The target was a CHAD domain-containing protein from Ignisphaera.

Target sequence: MIEQVNEVIKKLELAVNRHSMRVKQCKKALREYRRGAATDEDVRNSIAKLLRASKAIRKLLEQLNEYSHFDALDGEASERLHLLAFFISEVSVNEELELWHNILTDSNTIIGVEDLHAQLEHLEQLRQLAHKLFDKTKR

Starting nanobody, numbered sequentially along the chain: QVQLVESGGGLVQAEGSLRLSCLVSGDTFSTAILGWYRQAPGKQREFVARILIGNFTFYADSVRGRFTISKDNSKKTLYLQMGSLQPEDTAVYYCRLIYKGDYWGQGTQVTVSS

Computed backbone of the complex, before any changes:
Amino acid sequence: MIEQVNEVIKKLELAVNRHSMRVKQCKKALREYRRGAATDEDVRNSIAKLLRASKAIRKLLEQLNEYSHFDALDGEASERLHLLAFFISEVSVNEELELWHNILTDSNTIIGVEDLHAQLEHLEQLRQLAHKLFDKTKR
Amino acid sequence: QVQLVESGGGLVQAEGSLRLSCLVSGDTFSTAILGWYRQAPGKQREFVARILIGNFTFYADSVRGRFTISKDNSKKTLYLQMGSLQPEDTAVYYCRLIYKGDYWGQGTQVTVSS
């Protein structure tokens, strides 16, 4: 159980890093697209990778929030998880929100996001899961 | 079915203030993505301000510090408080709502005289 939780924490750390990289890659693809150096497919592929990375974080947070024995977690693991939860809610979610804000500011609709409202609701759920985990690991 | 009605535009002296309102019909207001855009004569429509879930607001650089976006969920109304108005703020201002669809209001004229 504790070893399983430590493995999920490591996976969460990697998923958060990947998500940040996918946001940067989307920004680059959009810049290249606007200057005619990238195709619609390049943009669509970068957005698809971002959506998968965002969903991966949510799945891992759902797994971690199912564990009820955070008091049995060692102090180092609890601290890592506490800081990751804070980073997700205050950095990861906001970076993706900023990307969607920038896309919405351009009146040209971006290929690869069929339902942006659903994706923004997903980000709100992500924030809520991260806040819950933050509270559970503070104690 | 969503309808947006802007109001509060008008003629104002430079350095003056105006408050724009956008009344939204339908049940989607509290969860919708809401924003303000403007279009000056001969220019492309440009982003002014946006409010997203979780009280995240965004502003165009040209209005940051002078304009404030807010909403009242009980009144289903989006607001834009515009202060320190300048002649370059003269434009038709549009509210925009995104919730499963993309909706625009008819616009309200703001004219800032020198």

All structures and binding outcomes were predicted, and none was measured.

## Mutant 1: F58T

The F58T mutant was predicted to bind far more weakly than the starting design, which remained the reference. In the binder's CDR2, F58 had rested against target E98 and H101, whereas the mutant could not be placed reliably on the target. Threonine was probably too small to cover this stretch of helix.

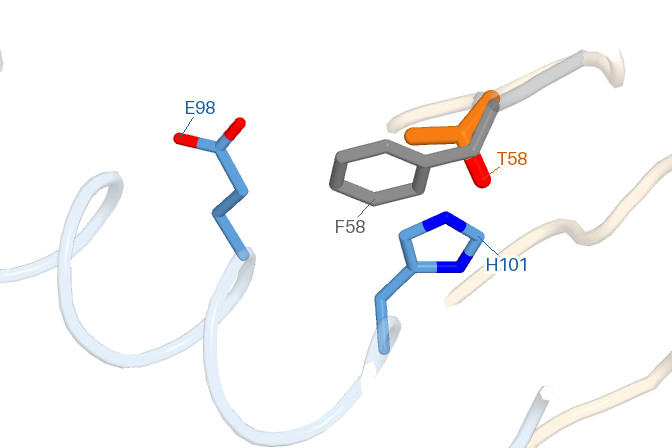
F58T overlaid on the reference pose, with the old side chain in gray, the new one in orange and target E98 and H101 in blue. These views use one predicted model apiece and draw its polar contacts as dashes; a bond that most other predictions lack is treated as absent in the text.

## Mutant 2: F56W/I98Y

Checked in silico, F56W/I98Y looked like an upgrade and became the reference. In CDR2, W56 kept the phenylalanine's contacts with target N94 and L97, and its larger ring also reached V93 and R127. In CDR3, Y98 lay against target L116, where isoleucine had met L104. Binder F58 gained target L97, while binder I53 lost target E124. Broader aromatic packing plausibly helped, although this pair alone could not apportion the gain.

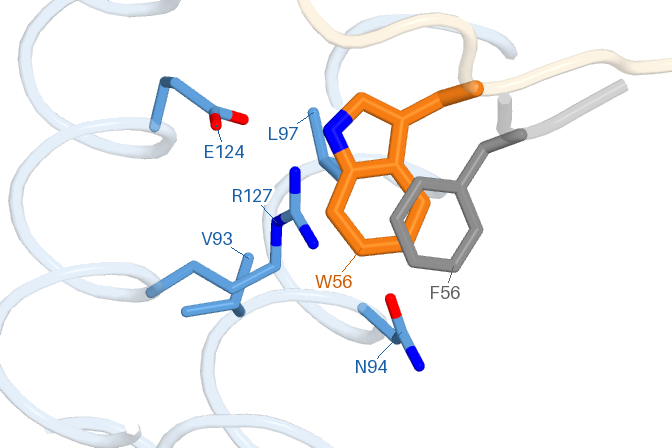
F56W beside target V93, N94, L97, E124 and R127.

## Mutant 3: R50Y/F58L

Under R50Y/F58L, predicted affinity fell sharply. In CDR2, R50 had hydrogen-bonded to target H101 and T105 and leaned on L104, while binder F58 had covered target L97, E98 and H101. No dependable binding mode emerged for the mutant. Losing arginine's branched hydrogen-bond donor, the phenyl ring or both could have been responsible.

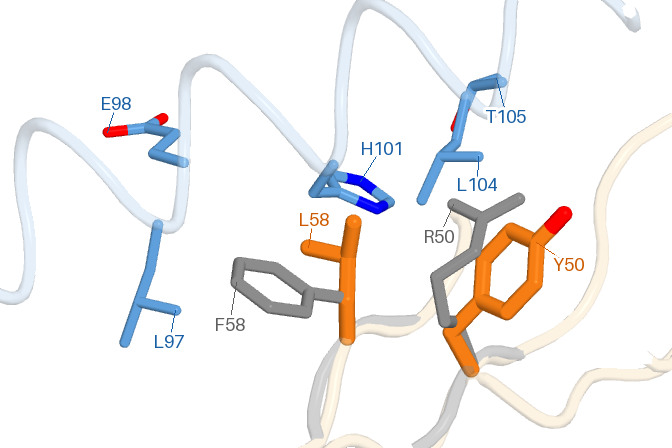
R50Y/F58L overlaid on the reference pose, with target L97, E98, H101, L104 and T105.

## Mutant 4: T31S/W56F

When T31S/W56F was made, the binder was expected to bind worse. In CDR1, S31 preserved the backbone hydrogen bond to target H117 but lost threonine's packing against it. Binder F56 retained target L97 and gave up V93, N94 and R127. Both side chains were smaller, and either loss of packing could have mattered.

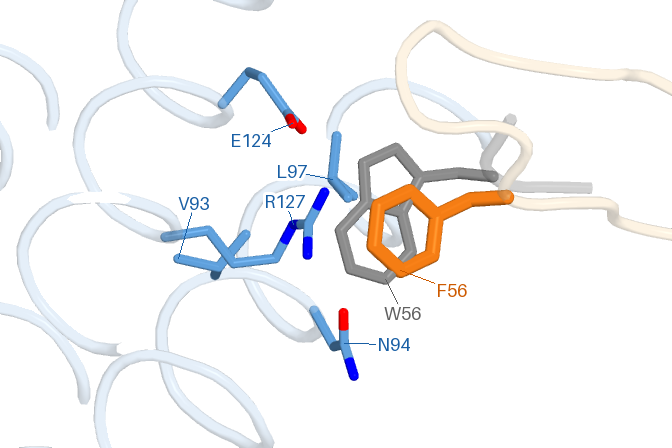
W56F beside target V93, N94, L97, E124 and R127.

## Mutant 5: I53V/K100I

With I53V/K100I, the modelled association seemed to deteriorate severely. In CDR2, I53 had contacted target L120 and E121, and in CDR3, K100 had only grazed target D115. The mutant's placement was uncertain. Reduced hydrophobic contact and the removal of a positive charge near an aspartate were both possible causes.

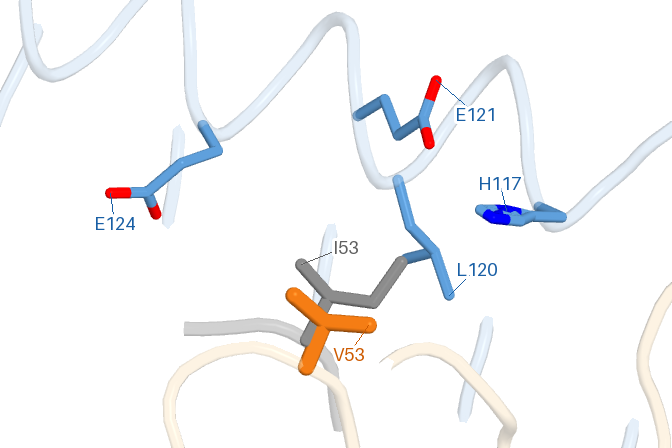
I53V beside target H117, L120, E121 and E124.

## Mutant 6: R50V/R96S

Relative to the reference, R50V/R96S was predicted to bind much more weakly. Binder R50 had hydrogen-bonded to target H101 and T105, and R96 in CDR3 to the backbone of target L104 and S107. No convincing complex was obtained, perhaps because valine has no side-chain donor and serine lacks arginine's reach.

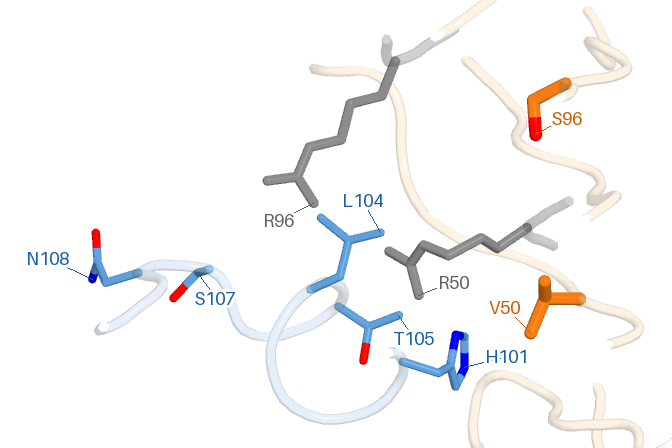
R50V/R96S beside target H101, L104, T105, S107 and N108.

## Mutant 7: L52W/G54K

In silico, L52W/G54K looked like a major downgrade. In CDR2, L52 had sat against target L120, and G54 had brushed target E124 and R127. The mutant had no well-defined position on the target. Both mutations added considerable bulk, so crowding was a plausible cause.

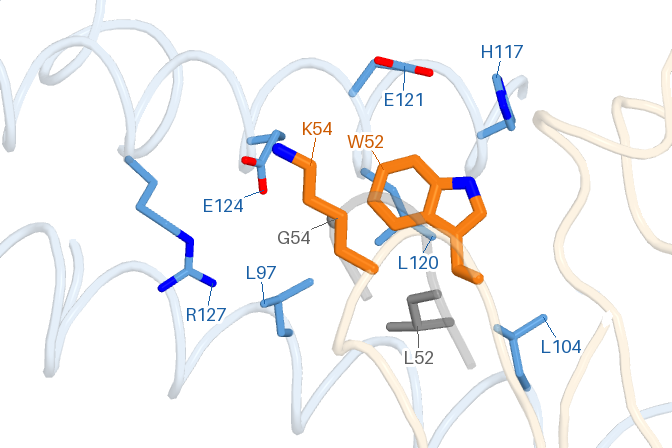
L52W/G54K among target residues including L97, L120, E124 and R127.

## Mutant 8: I33V/L52I

Under I33V/L52I, computed affinity rose, and the mutant became the reference. Binder I52 kept target L120 and added L97, suggesting that its branching fitted between these leucines. In CDR1, I33 had engaged target L104, L116 and L120, whereas V33 only skimmed L104 and L120. Binder T31 also lost its packing against target H117, and framework Y37 its hydrogen bond to the target L104 backbone. The added contact may have outweighed these losses, but neither mutation was tested alone.

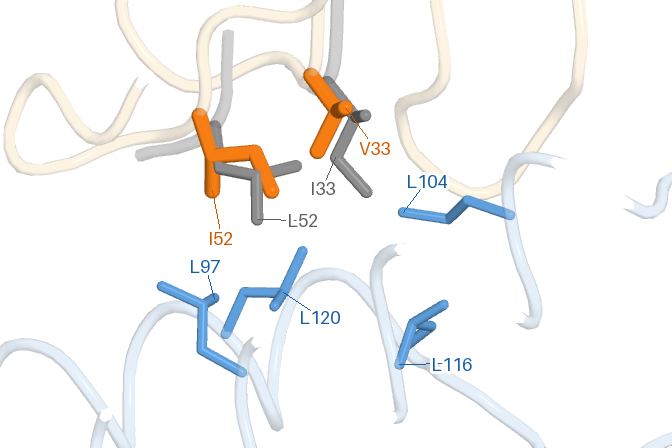
I33V/L52I beside target L97, L104, L116 and L120.

## Mutant 9: W56F

With W56F made alone, the binder was expected to bind worse. Binder W56 had spanned target V93, L97, L123 and R127, of which phenylalanine kept only L97 and R127. Renewed packing of binder T31 against target H117 did not compensate. This isolated a benefit of tryptophan, probably its wider hydrophobic coverage.

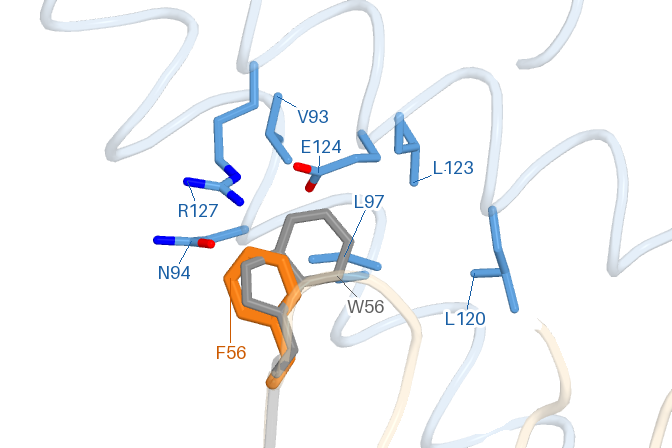
W56F among target residues including V93, L97, L123 and R127.

## Mutant 10: Y98I

With Y98I, the predicted association seemed to weaken. Binder Y98 had contacted target L104 and L116, while isoleucine reached only L104, although binder Y37 recovered its hydrogen bond to that residue's backbone. Tyrosine thus appeared to contribute in its own right, likely by extending to target L116.

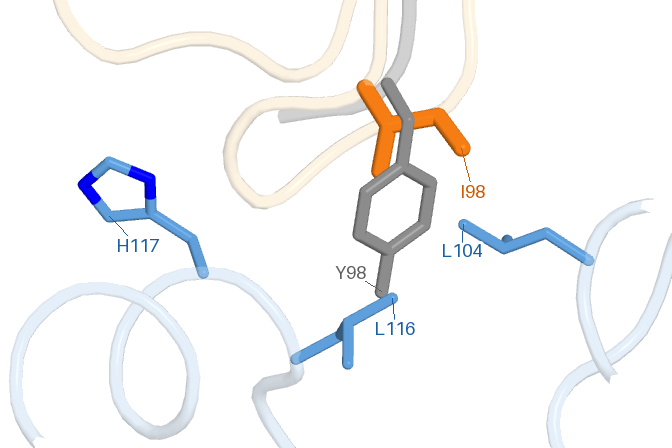
Y98I beside target L104, L116 and H117.

## Mutant 11: T31N/F58K

Against the reference, T31N/F58K was computed to bind far more weakly. The backbone of binder T31 had hydrogen-bonded to target H117, and binder F58 had covered target L97 and H101. The mutant could not be positioned with confidence. A flexible, charged lysine may have been a poor substitute for the ring, but an effect of N31 could not be excluded.

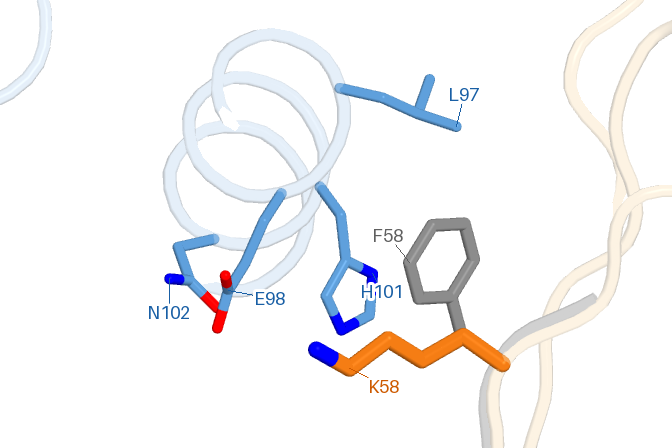
F58K overlaid on the reference pose, with target L97, E98, H101 and N102.

## Mutant 12: N55S/W56F

Assessed computationally, N55S/W56F looked like a downgrade. Neither asparagine nor serine at CDR2 position 55 touched the target consistently. Binder F56 kept target L97 and R127 and picked up N94, but lost V93 and L123, while binder I53 gained target E124. The decline resembled that of W56F alone, leaving the effect of N55S unresolved.

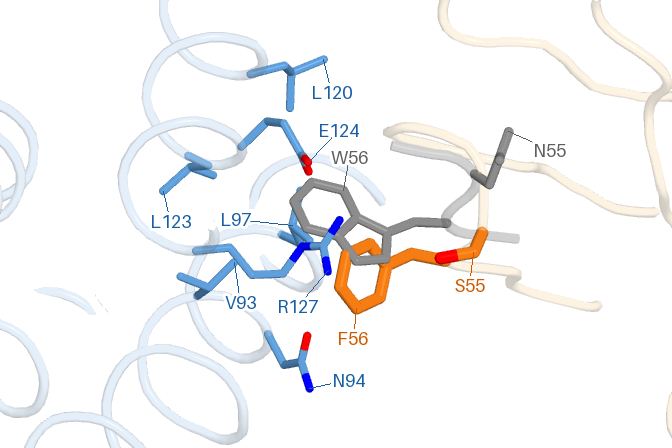
N55S/W56F among target residues including V93, N94, L97, L123 and R127.

## Mutant 13: T57I

Under T57I, predicted affinity went up, and the mutant became the reference. CDR2 position 57 had no persistent target contact before or after, so direct contacts did not explain the gain. Elsewhere, binder Y37 regained its hydrogen bond to the target L104 backbone, and binder I53 added target H117 and E124, possibly through a shift in how the binder sat.

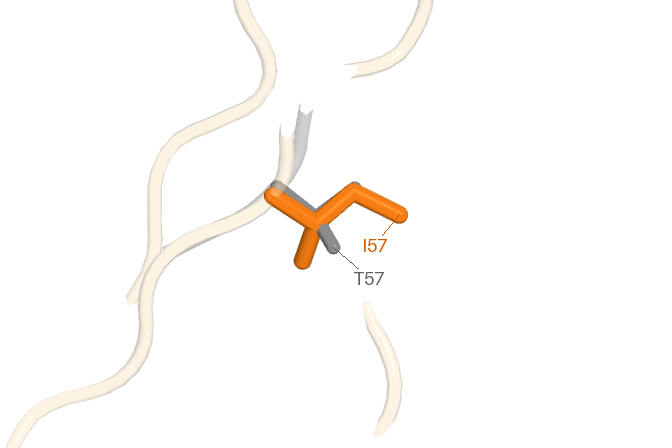
T57I, with no target residue near enough to be drawn.

## Mutant 14: D102T

When D102T was made, the binder was expected to bind about equally well, and the mutation was not retained. In CDR3, D102 had made no lasting contact, whereas T102 touched target N108 and hydrogen-bonded to its backbone. Binder T31, V33 and R96 also gained contacts, while binder I53 lost target E124. The added contacts brought no evident net benefit.

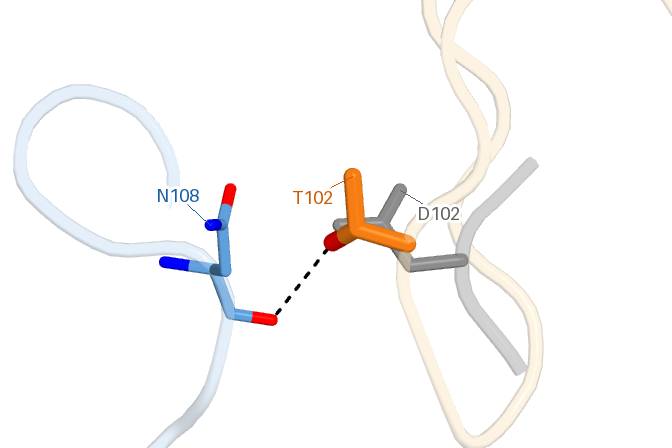
D102T beside target N108.

## Mutant 15: W56F

With W56F in the reference that now carried I57, the modelled association again seemed to deteriorate. Phenylalanine held target L97 and R127 but lost the tryptophan's contacts with V93, L123 and E124. The smaller ring apparently left this patch underfilled.

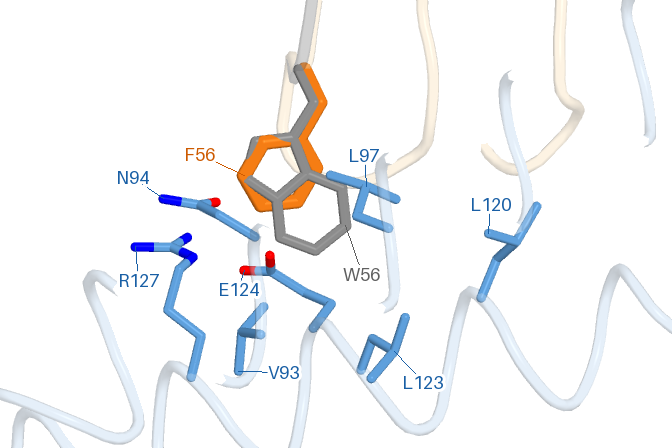
W56F among target residues including V93, L97, L123, E124 and R127.

## Mutant 16: R50Q

The R50Q mutant was predicted to bind more weakly than the reference. Glutamine kept a hydrogen bond to target H101, but lost those to the H101 backbone and T105, along with packing against L104. Binder Y37 and I53 also lost contacts, while binder V33 gained target L104. The shorter, neutral amide seemed to replace arginine only in part.

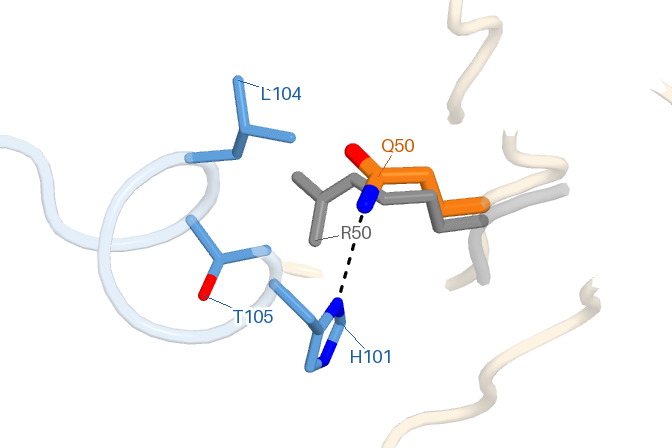
R50Q beside target H101, L104 and T105.

## Mutant 17: R50A

Checked in silico, R50A looked like a severe downgrade. A methyl group could not reproduce arginine's hydrogen bonds to target H101 and T105, and no reliable complex emerged. Together with the milder loss for glutamine, this suggested that the position needed both length and hydrogen-bond donors.

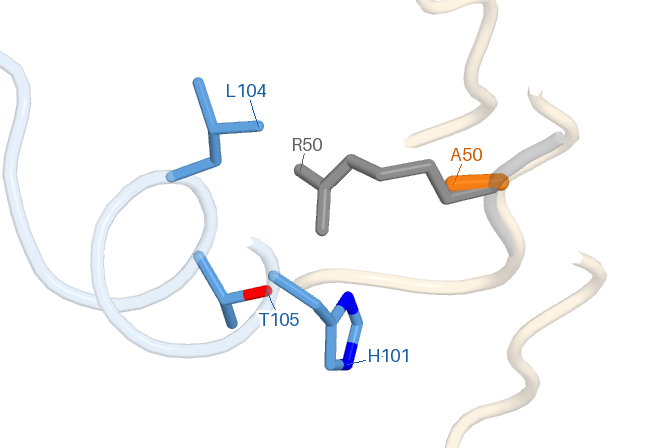
R50A overlaid on the reference pose, with target H101, L104 and T105.

## Mutant 18: T31N/F58K

Under T31N/F58K, now combined with I57, computed affinity again dropped steeply. In the reference, the backbone of binder T31 still bonded to target H117, and binder F58 still lay against target L97 and H101. The mutant's binding mode was unresolved, and the effects of the two mutations remained inseparable.

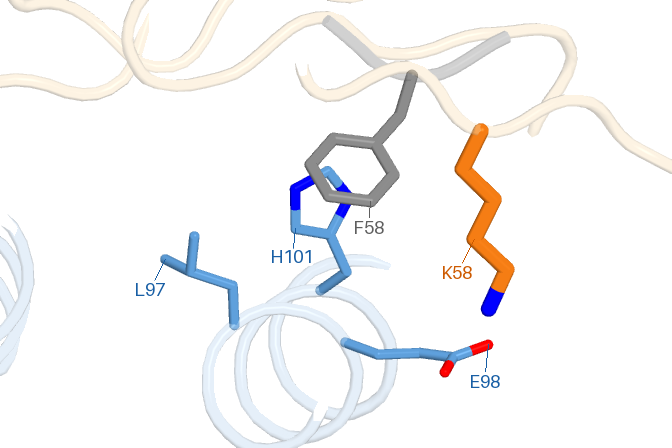
F58K beside target L97, E98 and H101.

## Final design and target preferences

The best design was mutant 13, carrying I33V/L52I/F56W/T57I/I98Y. It was predicted to bind far better than the starting design, and its interface was modelled with moderate confidence.

Final sequence: QVQLVESGGGLVQAEGSLRLSCLVSGDTFSTAVLGWYRQAPGKQREFVARIIIGNWIFYADSVRGRFTISKDNSKKTLYLQMGSLQPEDTAVYYCRLYYKGDYWGQGTQVTVSS

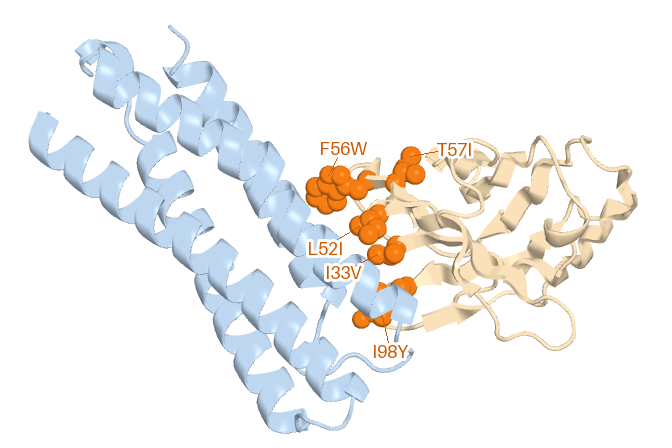
The final complex, with the target in pale blue, the binder in pale orange and side chains that differ from the start as orange spheres.

The predictions favored a binder that combined a polar anchor with broad hydrophobic coverage of the target's helices. Single mutations supported arginine at binder position 50 for hydrogen bonds to target H101 and T105, tryptophan at 56 over target V93, L97, L123 and R127, phenylalanine at 58 against target L97 and H101, and tyrosine at 98 reaching target L116. They also favored isoleucine at 57, apparently indirectly.

Less direct evidence favored medium-sized aliphatic residues at binder positions 33, 52 and 53 near target L120. Binder Y37 and R96 hydrogen-bonded to the target L104 backbone, binder F47 covered target H101 and T105, and binder T31 and Y99 met target H117. The predictions argued against shortening binder R50 or shrinking the aromatic residues at 56, 58 and 98. From paired mutations only, they also cautioned against adding bulk at 52 and 54, trimming I53, or removing R96 or K100.